Scientist: The target is a DJ-1/PfpI domain-containing protein from Enterococcus, with this sequence: MKTALFVLFDHYADWEAAYLMSLLNQRENWQVRTASNLPQVKSIGGLQTNVDFNFSQIESNFDLLVLIGGHSWSIQSQALYQIIEKQMDRQLPLAAICGSVDYLAQHGFLEGYMHTGNARFLWRDFPNYQMPENFLEKQAVCDRNLVTANGTAVLDFTEFALHLVGDSFIEAKRAVDFYRLGYYGYQKRYRDFLTQKNDS

The starting minibinder is: GKPKVVVEGDDYDKLEKVAKKAAKDIARSKYGPNPSKYVMVYPRLYPDISQVVVEMKVKDADDVLKEIYEEIKEKLKHLKGVEVELEN

Colleague: All structures and binding outcomes here are computed predictions, not measurements.

Scientist: The first step is binder Leu45 to Tyr. This strand residue forms a backbone hydrogen bond with target Cys142 and nestles against the target's Cys142, Phe160 and His163. What happens?

Colleague: Predicted affinity falls sharply. The variant has no reliable placement on the target, perhaps because the longer, polar-tipped ring cannot fit where leucine sits.

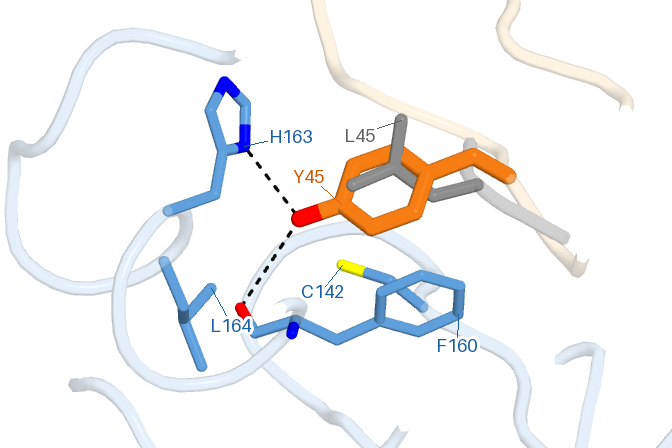
Binder Leu45 to Tyr near Cys142, Phe160, His163 and Leu164, with the old side chain gray, the new one orange and target residues blue. Each close-up shows one of several predicted models, with close polar atoms joined by dashes; the text follows the consensus of the predictions, so the two can differ.

Scientist: What about Leu15 to Ala, in the binder's first helix? The leucine has no consistent target contact.

Colleague: Predicted affinity rises, and this becomes the parent sequence. Alanine stays clear of the target too, so contacts don't explain the gain. It may reflect how the helix settles within the binder.

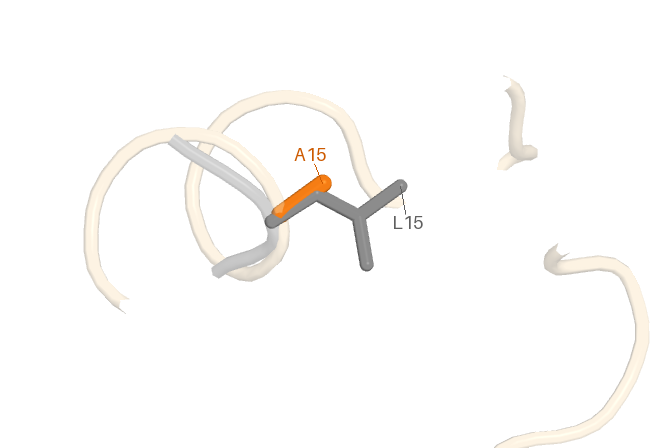
Binder Leu15 to Ala, with no target residue close enough to show.

Scientist: And binder Arg44 to Trp? This strand residue only grazes target Cys142 and Asp143.

Colleague: That is expected to reduce affinity greatly, and no dependable binding mode emerges. Such faint contacts explain little, though removing a positive charge near the target's acidic Asp143 could matter.

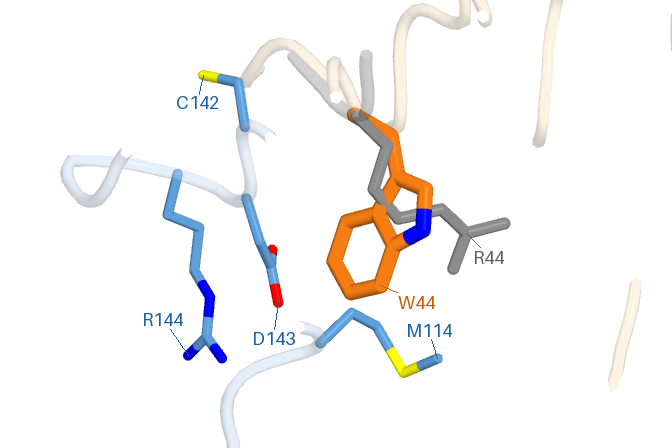
Binder Arg44 to Trp, laid onto the earlier design's pose, near target Met114, Cys142, Asp143 and Arg144.

Scientist: In the binder's first helix, Glu16 brushes target His163. How does Glu16 to Arg fare?

Colleague: Predicted affinity falls steeply. Arginine finds no steady partner, and binder Pro47 loses contact with target Phe160. Reversing the charge may unsettle how the binder sits.

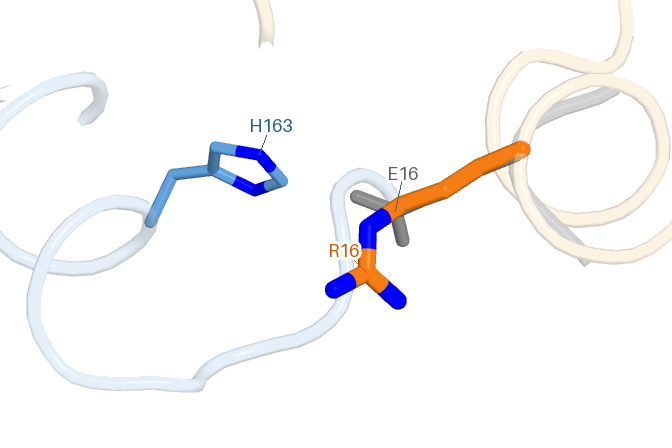
Binder Glu16 to Arg beside target His163.

Scientist: Binder Tyr42, in the same strand as Leu45, lies against target Arg144. What does Tyr42 to His do?

Colleague: It is expected to reduce affinity. Histidine still touches target Arg144, but its smaller, less electron-rich ring is probably a poorer partner for the positive charge.

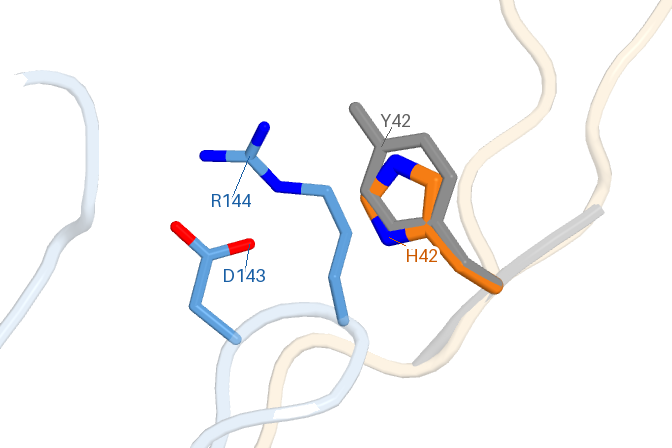
Binder Tyr42 to His near target Asp143 and Arg144.

Scientist: Take binder Asp13 to Tyr. This helix residue touches target Ser168 and Phe169 and hydrogen-bonds to the backbone of target Phe169 and Ile170.

Colleague: Predicted affinity falls a long way, and the binder's position becomes uncertain. Aspartate suits exposed backbone NH groups at the start of a helix, an arrangement a bulky ring probably cannot reproduce.

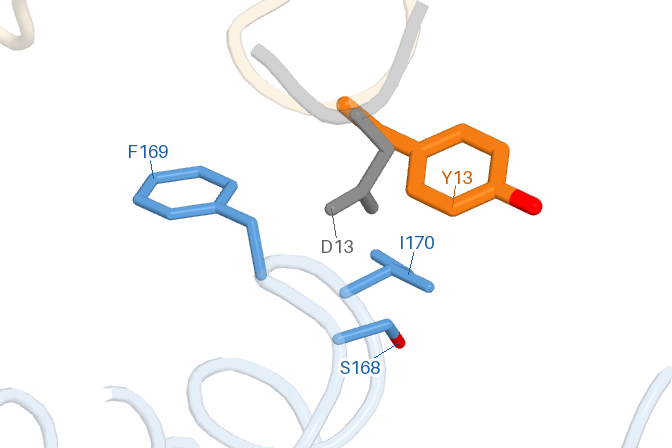
Binder Asp13 to Tyr near target Ser168, Phe169 and Ile170.

Scientist: What about binder Leu45 to Val, where leucine meets target Cys142, Phe160 and His163?

Colleague: The mutation is expected to reduce affinity severely, leaving no trustworthy pose. Valine is hydrophobic and suits strands, but may be too short here. With tyrosine also disfavored, the site seems to need leucine's size and shape.

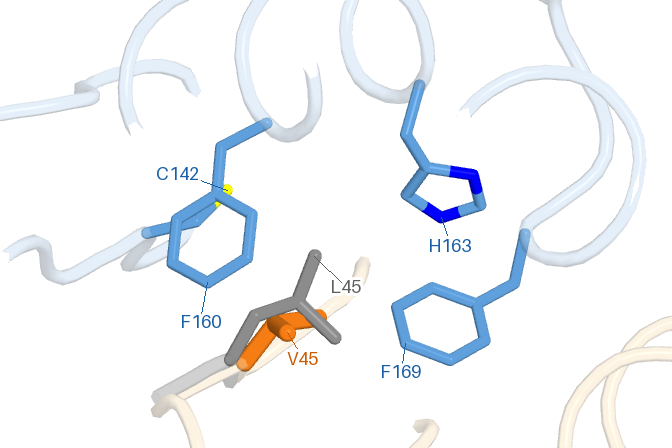
Binder Leu45 to Val near target Cys142, Phe160, His163 and Phe169.

Scientist: And binder Asp13 to Glu, at those hydrogen bonds to the backbone of target Phe169 and Ile170?

Colleague: Predicted affinity falls sharply, with no convincing docked arrangement. The charge is unchanged, so geometry is the likely issue: one extra carbon could push the carboxylate out of position.

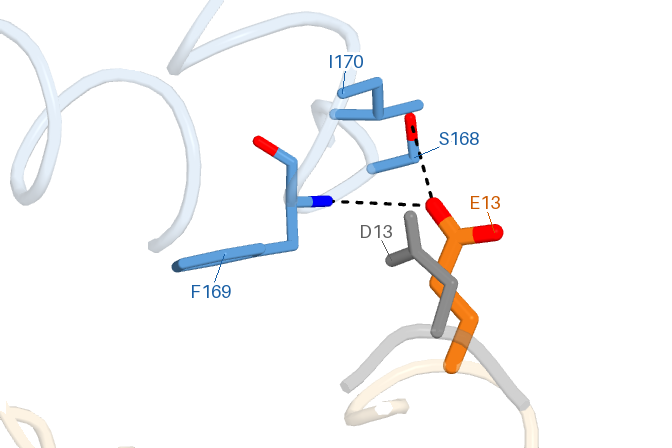
Binder Asp13 to Glu near target Ser168, Phe169 and Ile170.

Scientist: Asp48, in a binder loop, forms a salt bridge with target Lys138. How does Asp48 to Trp turn out?

Colleague: It is expected to reduce affinity heavily, and the complex cannot be modelled reliably. Tryptophan cannot form that salt bridge, and its bulk may also disturb the loop.

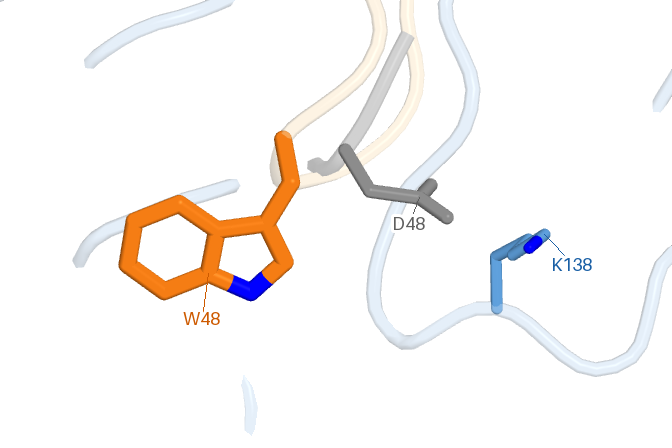
Binder Asp48 to Trp beside target Lys138.

Scientist: In the binder's strand, Tyr46 rests on target Leu136 and Val141. What comes of Tyr46 to Lys?

Colleague: Predicted affinity falls markedly. Lysine touches target Leu136 and Lys138 but loses Val141. It probably covers the hydrophobic patch less well while bringing two positive charges together.

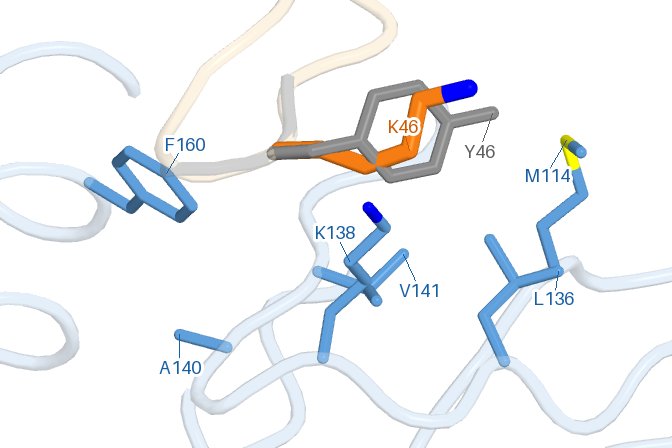
Binder Tyr46 to Lys near target Met114, Leu136, Lys138, Ala140, Val141 and Phe160.

Scientist: Ser50, on the binder's next strand, touches target Phe169. What about Ser50 to Ala?

Colleague: This is expected to enhance affinity, so it joins Ala15 in the parent sequence. Alanine keeps the contact, and a nonpolar methyl group probably suits the phenyl ring better than a hydroxyl does.

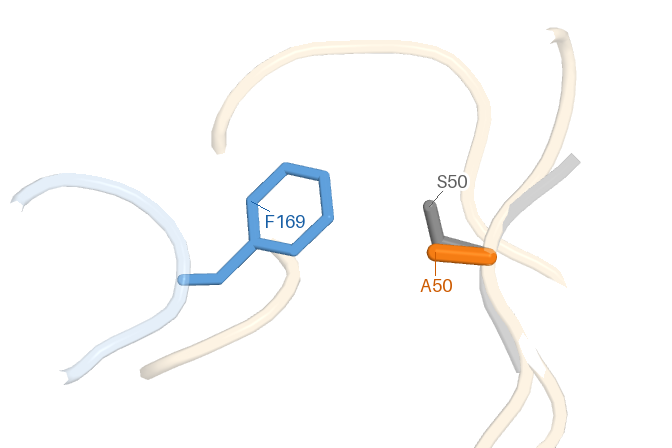
Binder Ser50 to Ala beside target Phe169.

Scientist: Consider binder Tyr42 to Leu, again at the contact with target Arg144.

Colleague: Here predicted affinity falls substantially. Leucine still touches target Arg144, and binder Pro43 now leans on it too, but binder Arg44 loses target Met114. Since histidine costs less, a flat aromatic face seems valuable against the arginine.

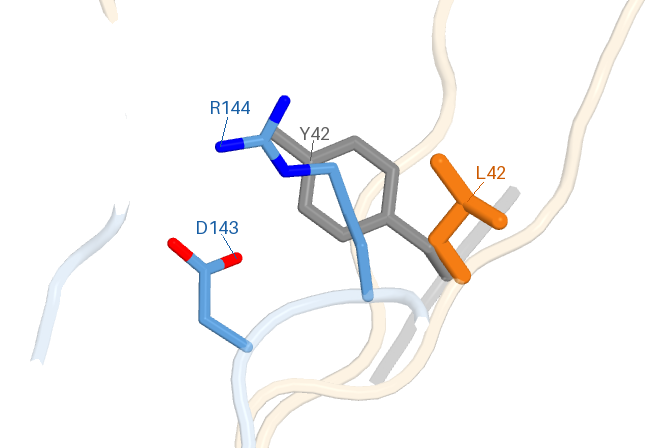
Binder Tyr42 to Leu near target Asp143 and Arg144.

Scientist: In the current parent sequence, binder Arg44 lies against target Met114 and forms a salt bridge with target Asp143. What does Arg44 to Tyr do?

Colleague: It is expected to reduce affinity greatly. Tyrosine touches both residues, but without the salt bridge. Binder Pro43 gains side contact with target Cys142, while binder Leu45 and Pro47 lose target His163 and Asp156, respectively. Together with the tryptophan result, this suggests a ring cannot replace arginine's charge and flexibility.

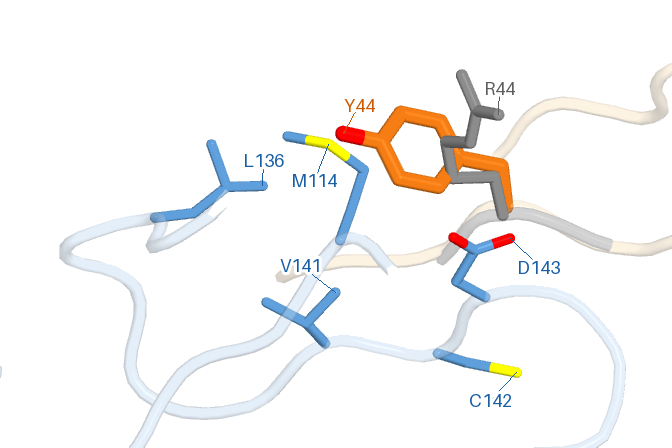
Binder Arg44 to Tyr near target Met114, Leu136, Val141, Cys142 and Asp143.

Scientist: Tyr12, in the binder's first helix, now sits against target Phe169. And Tyr12 to Arg?

Colleague: Predicted affinity falls steeply. Arginine keeps that contact, binder Glu16 gains a hydrogen bond to target His163 and touches target Phe169, and binder Pro43 meets target Cys142. However, binder Arg44 loses its salt bridge and binder Leu45 loses target His163. The tyrosine ring may help seat the whole binder, which the new contacts apparently cannot make up for.

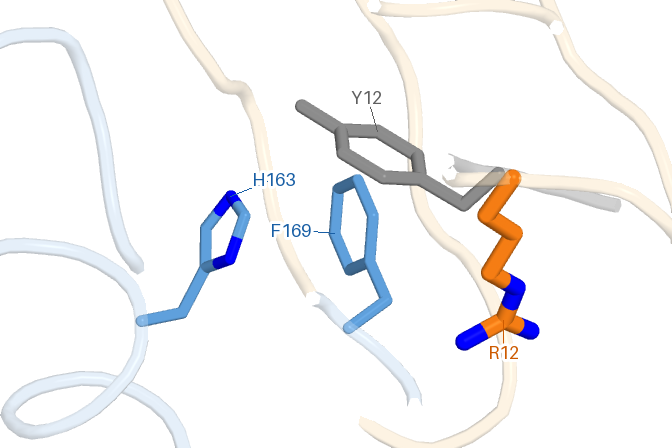
Binder Tyr12 to Arg near target His163 and Phe169.

Scientist: What about Ile72 to Leu, in the binder's second helix? The isoleucine has no regular contact with the target.

Colleague: Predicted affinity is essentially unchanged, and the parent sequence keeps isoleucine. Leucine also stays off the target, and exchanging similar hydrophobic side chains there probably alters little.

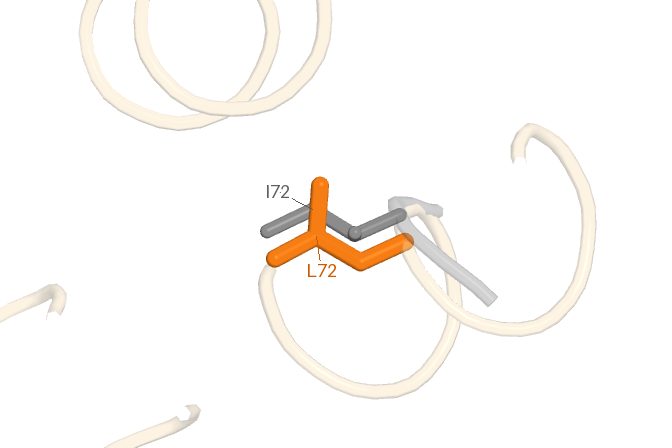
Binder Ile72 to Leu, with no target residue near enough to draw.

Scientist: Pro47, in a binder loop, rests against target Asp156 and Phe160. How does Pro47 to Lys fare?

Colleague: A large fall in affinity is predicted, with no credible placement of the binder. Although lysine could in principle pair with target Asp156, proline's compact, rigid ring probably matters for shaping the loop against target Phe160.

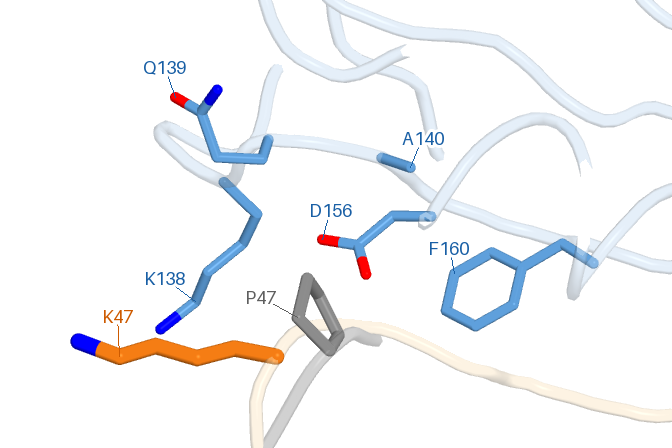
Binder Pro47 to Lys near target Lys138, Gln139, Ala140, Asp156 and Phe160.

Scientist: Which design comes out best overall?

Colleague: The one carrying Leu15 to Ala and Ser50 to Ala. Its predicted affinity is far above the starting design's, and its interface is modelled with confidence. The sequence is: GKPKVVVEGDDYDKAEKVAKKAAKDIARSKYGPNPSKYVMVYPRLYPDIAQVVVEMKVKDADDVLKEIYEEIKEKLKHLKGVEVELEN

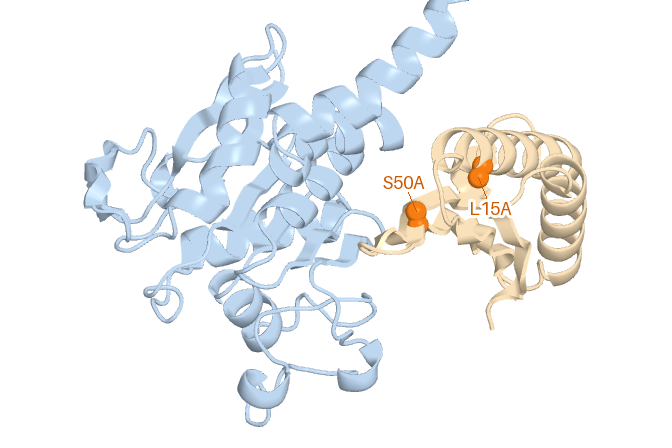
The whole final complex, with the target pale blue, the binder pale orange and side chains that differ from the start as orange spheres.

Scientist: So what does this target want from a binder?

Colleague: The predictions favor a strand that pairs with the target's, with backbone hydrogen bonds from binder Pro43 and Leu45 to target Arg144 and Cys142. Along that stretch, they favor tyrosine at 42 against target Arg144, arginine at 44 for target Asp143, and leucine at 45 against target Cys142, Phe160 and His163. Tyrosine at 46 covers target Leu136 and Val141, rigid proline at 47 meets target Asp156 and Phe160, and aspartate at 48 pairs with target Lys138.

Around target Phe169, they favor an aromatic ring at binder position 12, a short carboxylate at 13 to hydrogen-bond with the backbone, and a small nonpolar side chain at 50. Alanine is also preferred at binder position 15, despite lacking steady target contact.

They argue against replacing the binder's salt-bridging residues with rings, introducing positive charges at 12, 16, 46 or 47, and assuming similar chemistry is enough at 13 or 45, where even one carbon more or less is predicted to be costly.